# Mutations in a minibinder against acyl-protein thioesterase 1

The target is acyl-protein thioesterase 1 from *Racocetra fulgida*.

Target sequence: MNGSTLQNILSPISLEEIDRIVKINQEDLLKSYQTIHQIIQEEIEIGISPWNIFLVGYSQGGSIALAAELTFPHALCGVICLSGILPLYQSACQLAENKKHKTSVLICHGEKDKLVPLWVSQASVEILMNNDYLVEFKIYPRTGHWLGKQRIHDLRKYLREKLYQSDSIKNEVALQDKFKS

Starting binder: MEEERRTVRVRPPPGGRLFRGSEVTEEEEEEQEEIIAEAREQESEGPEEDDDNRVVILVIFVDPVPVFLPR

All structures and binding effects here come from computed predictions of the complex, not from measurements.

## N53Q+V55I+L58Q

In the starting binder, the first incumbent, Asn53 grazes the target and strand residue Val55 rests on target Phe54 and Leu163. Binder Leu58 contacts target Ile39, Ile53 and Leu55 and pairs its backbone with target Phe54 and Val56. With N53Q+V55I+L58Q introduced, predicted affinity falls, and the mutant is dropped.

The binder docks differently: Gln58 pairs with target Asn52 and Phe54, and Ile55 is almost free. A polar side chain probably suits the hydrophobic site poorly, though no mutation is isolated.

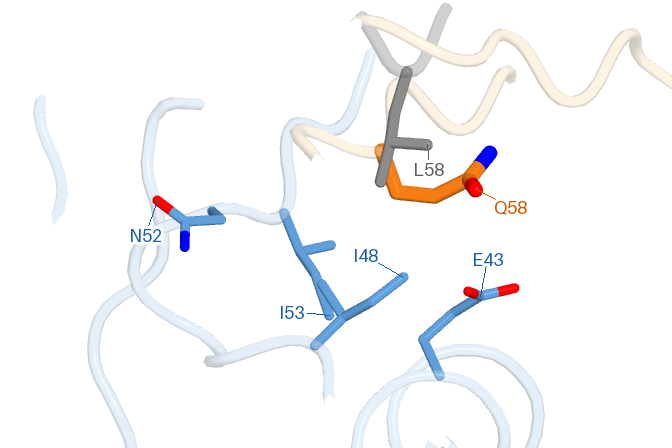
L58Q near target Glu43, Ile48, Asn52 and Ile53, with the old binder overlaid on the new pose (old side chain gray, new orange, target blue). The close-ups each come from a single predicted structure, whose polar contacts are dashed; the description keeps to bonds found in a majority of the models.

## V59I

Binder Val59, on the same strand, only brushes target Val56. V59I lowers predicted affinity and is discarded. Ile59 gains no contact, while the pose shifts and binder Val8 leaves target Ile36 and Ile39 for Leu163. The local contacts do not explain the shift.

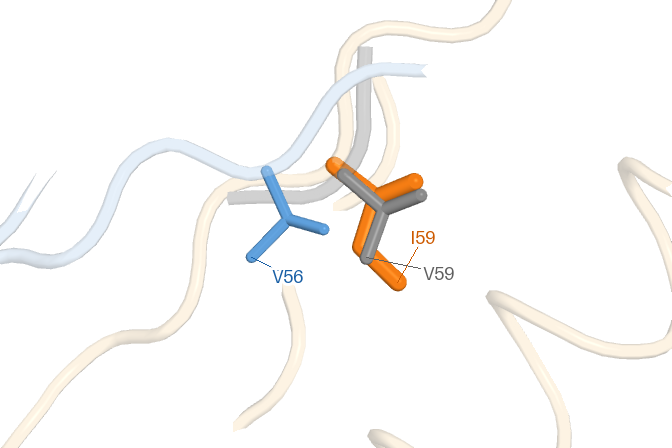
V59I beside target Val56.

## V24I

Binder Val24 lies in a loop without lasting target contact. Set against the incumbent, V24I is predicted to roughly match it and is not kept. Ile24 also stays clear of the target, which probably explains the indifference.

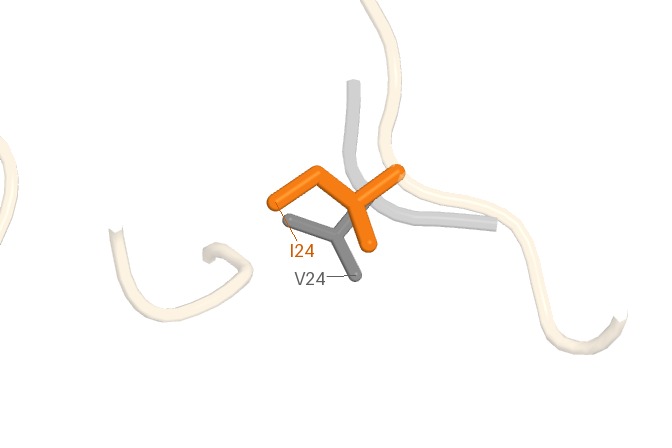
V24I, with no target residue near enough to draw.

## E31S+Q42L+R54E

On the binder helix, Glu31 contacts target Tyr58 and Gln42 contacts target Leu159. Binder loop residue Arg54 touches target Ile48 and makes a backbone hydrogen bond to Asn52. Adding E31S+Q42L+R54E is expected to tighten binding, and this mutant becomes the incumbent.

In a shifted pose, Ser31 meets target Tyr58 and Leu147, Leu42 lies against target Arg156, Leu159 and Arg160, and Glu54 largely lets go. Leucine plausibly suits the nonpolar stems of those arginines and the leucine between them, but the gain belongs to the set.

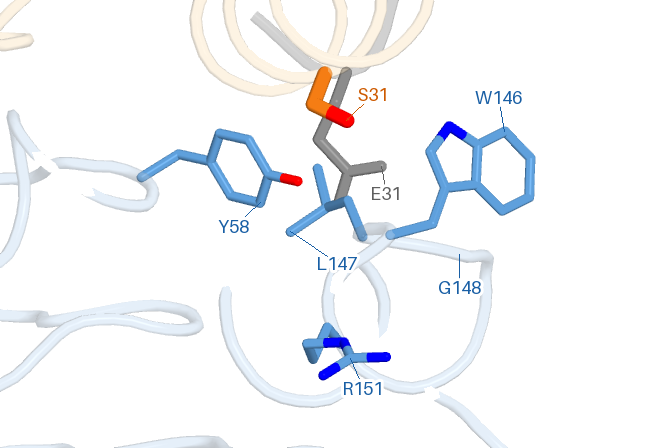
E31S with target Tyr58, Trp146 and Leu147.

## V56A+L69Y

Binder Val56 sits against target Glu43 and Ile48 and pairs its backbone with target Asn52 and Phe54; binder Leu69 has no stable partner. The V56A+L69Y mutant looks like a step backward in the predictions and is set aside. Ala56 keeps the pairing but loses target Ile48, a loss that the new contacts of Tyr69 with target Ser59 and Gln60 may fail to offset.

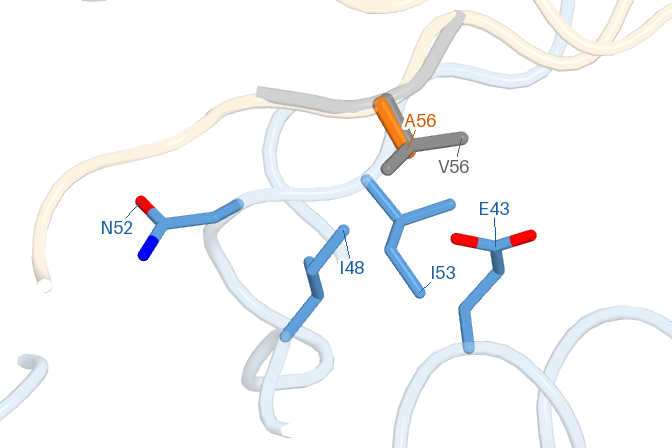
V56A with target Glu43, Ile48, Asn52 and Ile53.

## L18A

In the incumbent's pose, binder loop residue Leu18 merely skims target Thr35 and Ile36. L18A gives a better predicted binder and is carried forward.

Ala18 nestles against target Leu29 and Ile64, and its backbone hydrogen-bonds to target Asn25 and Gln60. Binder Phe19 moves onto target Val22 and Ile24, and the backbone of binder Arg17 bonds to target Ser32. The smaller side chain seems to let the whole loop settle closer.

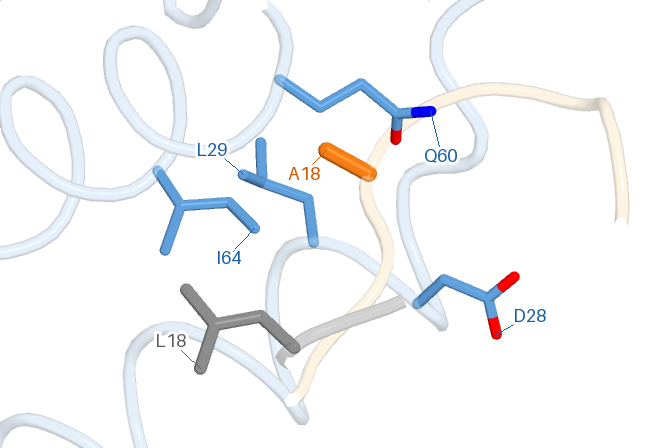
L18A with target Asp28, Leu29, Gln60 and Ile64, the old binder overlaid on the new pose.

## R9Y+V65I

Binder Arg9, on the first strand, forms a salt bridge with target Glu43, while binder loop residue Val65 holds no contact. With R9Y+V65I introduced, predicted affinity falls sharply, and the incumbent stays. The complex cannot be modelled reliably, so new contacts are unknown. Removing the charge pair is one possible cause.

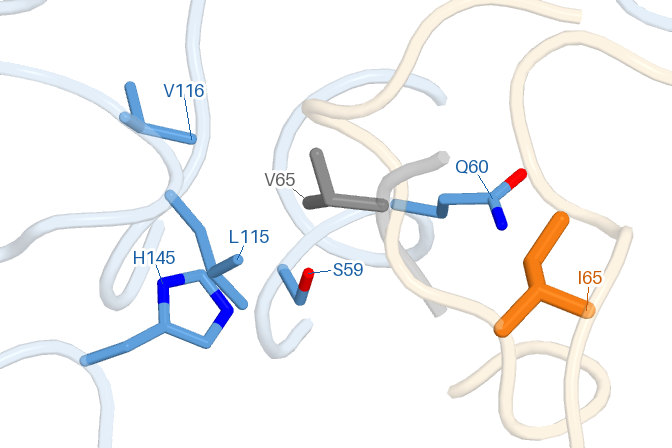
V65I laid onto the earlier pose, near target Ser59, Gln60, Leu115, Val116 and His145.

## R5G+F19I

Binder Arg5 touches target Tyr164, near the like charge of target Arg160. Binder Phe19 sits among target Val22, Ile24, Gln60, Ser63 and Ile85. R5G+F19I greatly lowers predicted affinity and is rejected.

The pose shifts, Gly5 hardly reaches the target, and Ile19 disengages. Binder Arg17 and Ala18 also lose backbone bonds, suggesting that the aromatic ring anchors this loop, although R5G may contribute.

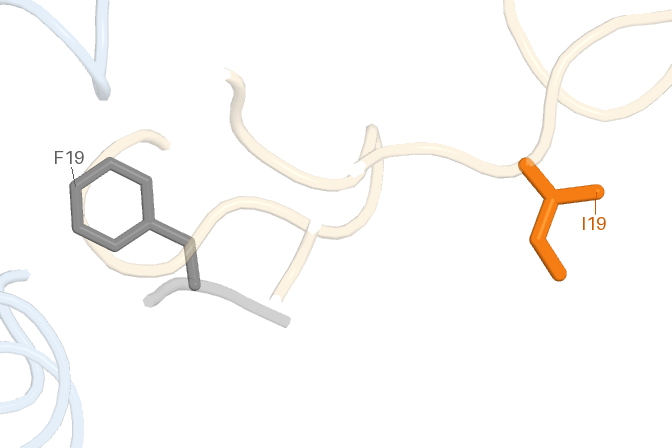
F19I, the old binder overlaid on the new pose, with no target residue near enough to draw.

## G15V+R20E

In the same binder loop, Gly15 has no regular partner, while Arg20 pairs its backbone with target Lys23, bringing two positive charges together. Against the incumbent, G15V+R20E is predicted to come out ahead, and it takes over. Glu20 keeps the backbone bond and adds contact with target Asn25, whereas Val15 stays free. Relief of charge repulsion is a likely reason, though R20E is not tested alone.

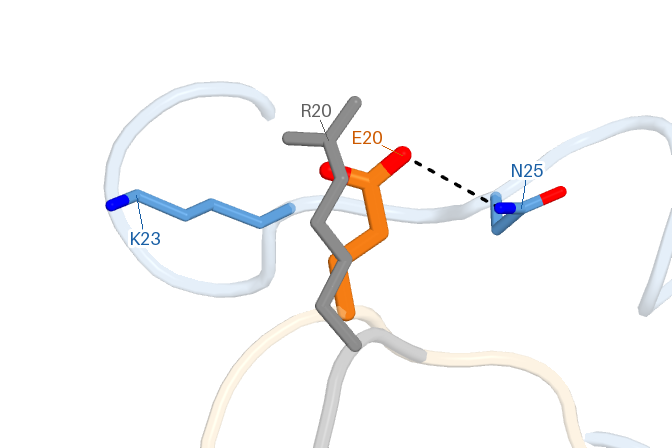
R20E with target Lys23 and Asn25.

## M1Y+E38D+V56K

Binder Met1 is unengaged, helix residue Glu38 forms a salt bridge with target Arg156, and binder Val56 rests on target Glu43 and Ile48. Adding M1Y+E38D+V56K is expected to make binding far weaker, so none is kept. No trustworthy pose emerges. Aspartate may be too short for the bridge, or lysine may suit the strand site poorly.

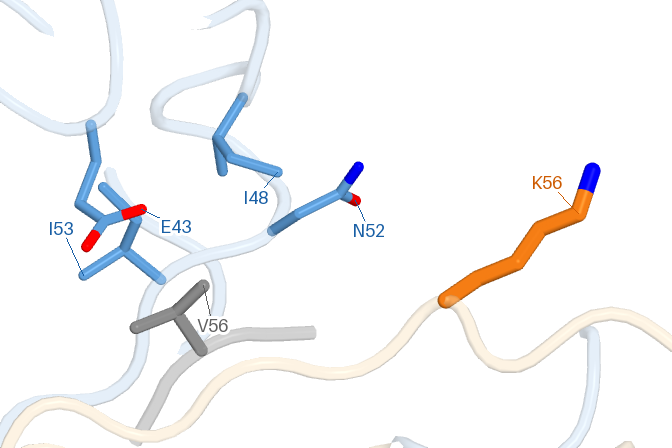
V56K laid onto the earlier pose, near target Glu43, Ile48, Asn52 and Ile53.

## A18V+I35L+V59I

Binder Ala18 fits against target Leu29 and Ile64, and helix residue Ile35 against target Tyr58, Leu82, Leu147 and Leu155. Binder Val59 grazes target Val56. As modelled, the A18V+I35L+V59I mutant looks like a setback and is dropped.

Val18 adds target Ile24 and Asp28, Leu35 lies on target Val56, Gly57 and Leu82, and Ile59 presses on target Val56. However, binder Pro14 loses its packing and Arg17 its backbone bond, so loop rearrangement may outweigh the added contacts.

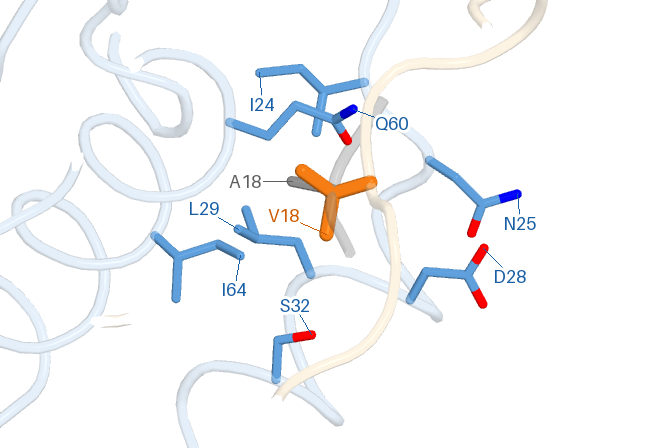
A18V with target Ile24, Asn25, Asp28, Leu29, Gln60 and Ile64.

## A18V+V59I

Binder Ala18 also hydrogen-bonds to target Asn25 and Gln60, and binder Val59 remains marginal. Without I35L, A18V+V59I gives a far worse predicted binder than the incumbent, which stays. Val18 loses those bonds and only skims target Ser32, while Ile59 gains nothing. Branched valine seems harder to seat than alanine, though the contacts do not explain why I35L softens the loss.

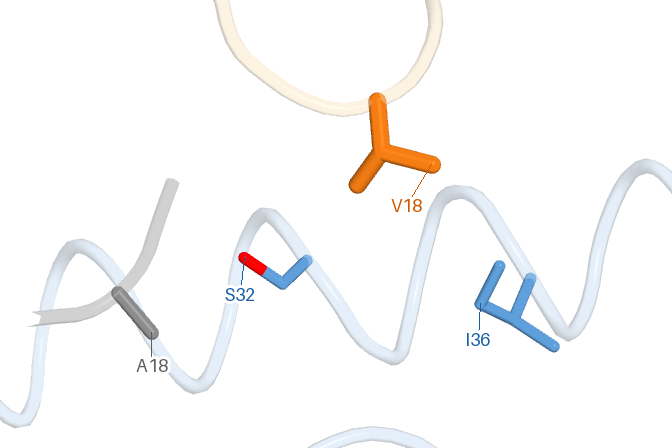
A18V near target Ser32 and Ile36, the old binder overlaid on the new pose.

## F19Y+L42D

Binder Phe19 contacts target Val22, Ile24, Gln60 and Ser63, and binder Leu42 covers target Arg156, Leu159, Arg160 and Leu163. With F19Y+L42D introduced, computed affinity falls steeply, and both are discarded.

Tyr19 keeps the ring's contacts and adds a hydrogen bond to target Ser63. Asp42 gains a salt bridge with target Arg160 but leaves Arg156 and Leu159. Lost hydrophobic packing is the likelier cause, though burying the tyrosine hydroxyl could also cost.

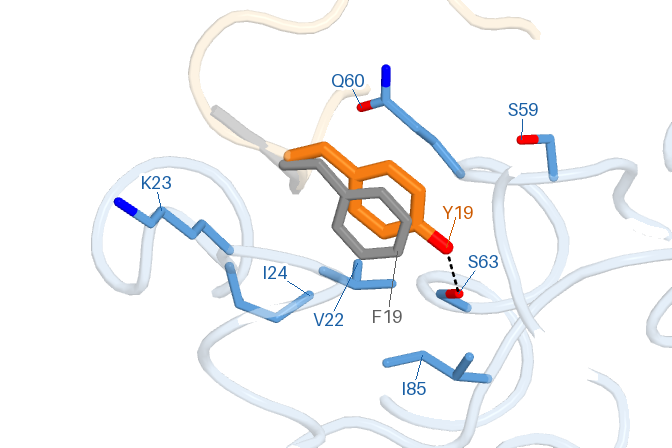
F19Y with target Val22, Ile24, Gln60 and Ser63.

## P12V+I35L

Binder loop residue Pro12 makes no persistent contact, while Ile35 sits among target Tyr58, Leu82, Leu147 and Leu155. P12V+I35L leaves predicted affinity about unchanged and is not adopted. Val12 stays free, and Leu35 again meets target Val56, Gly57 and Leu82, apparently trading one nonpolar patch for a comparable one. Binder Pro14 and Arg17 lose their contacts here too, so those losses alone need not be costly.

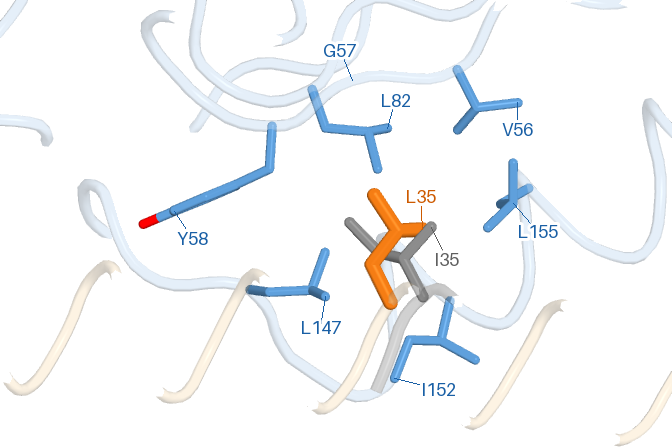
I35L with target Val56, Gly57, Tyr58, Leu82, Leu147 and Leu155.

## E20D+V56I+F68Q

Binder Glu20 touches target Lys23 and Asn25, binder Val56 touches target Glu43 and Ile48, and binder Phe68 is unengaged. E20D+V56I+F68Q is predicted to stand about level with the incumbent, which is retained.

Asp20 turns to hydrogen-bond with target Gln60, and binder Phe19 takes over Ala18's backbone bond to target Asn25. Ile56 preserves the strand pairing and adds target Ile53. The loop's gains and losses may cancel.

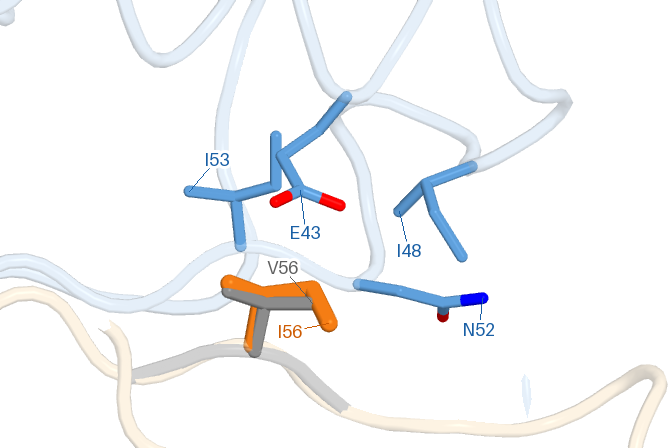
V56I with target Glu43, Ile48, Asn52 and Ile53.

## A18V+G46S

Binder Ala18 engages target Asn25, Leu29, Gln60 and Ile64, whereas binder Gly46, just past the helix, has no settled contact. Adding A18V+G46S is expected to weaken binding, and the incumbent stands. Val18 only brushes target Gln60 and Ser46 stays free, again suggesting that valine fits this site less reliably.

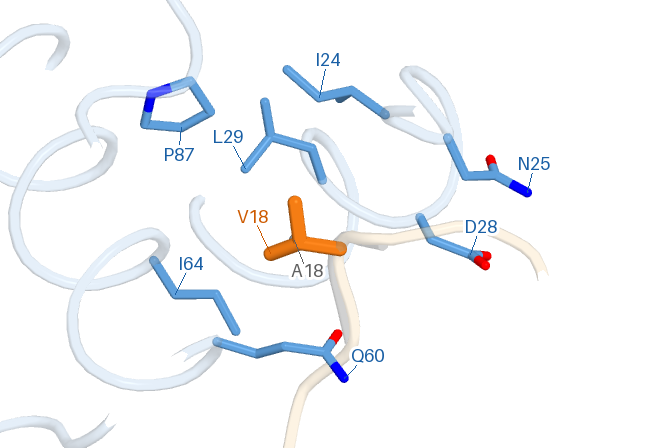
A18V with target Asn25, Leu29, Gln60 and Ile64.

## E20A+V56Q

Binder Glu20 pairs its backbone with target Lys23, and binder Val56 with target Asn52 and Phe54. The E20A+V56Q mutant looks like a large step backward in predicted binding and is rejected. The pose shifts, Ala20 detaches, and Gln56 loses its pairing, only grazing target Ile48 and Asn52. Loosening loop and strand together probably explains the size of the loss.

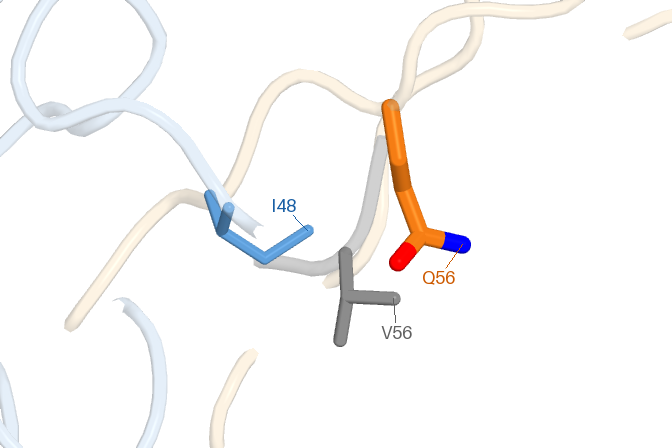
V56Q near target Ile48, the old binder overlaid on the new pose.

## G15V+L18A+R20E+E31S+Q42L+R54E

The best design overall carries these mutations and is predicted to bind far better than the start, with a confidently modelled interface.

Final binder: MEEERRTVRVRPPPVGRAFEGSEVTEEEEESQEEIIAEARELESEGPEEDDDNEVVILVIFVDPVPVFLPR

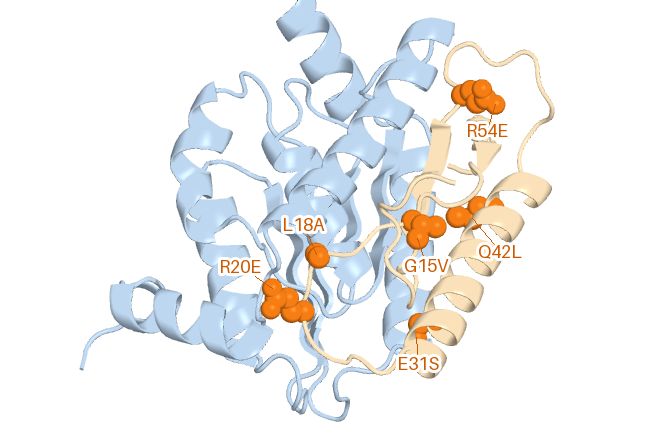
The final complex, target pale blue and binder pale orange, with side chains that differ from the start as orange spheres.

The predictions favor a binder whose residues 55 to 60 run along the target's strand, pairing backbones with target Asn52, Phe54 and Val56. Binder Val55, Leu58 and Ile60 supply hydrophobic packing. Binder position 56 suits valine or isoleucine; mutants carrying alanine, lysine or glutamine there fare worse, always alongside other mutations.

On the binder helix, they favor an aliphatic residue at 35, leucine at 42, and glutamates at 38 and 45 to meet target Arg156 and Arg160, with serine accepted at 31. In the binder loop, they favor small alanine at 18, aromatic phenylalanine at 19, and an acidic residue at 20 near target Lys23.

They argue against extra bulk at binder positions 18 and 59, positive charge at 20, and polar replacements for Leu42 or Leu58, and they suggest keeping the salt bridges of Arg9 and Glu38. Only the preferences for alanine over leucine at 18 and valine over isoleucine at 59 rest on single mutations; the rest are inferred from combined mutants and modelled contacts.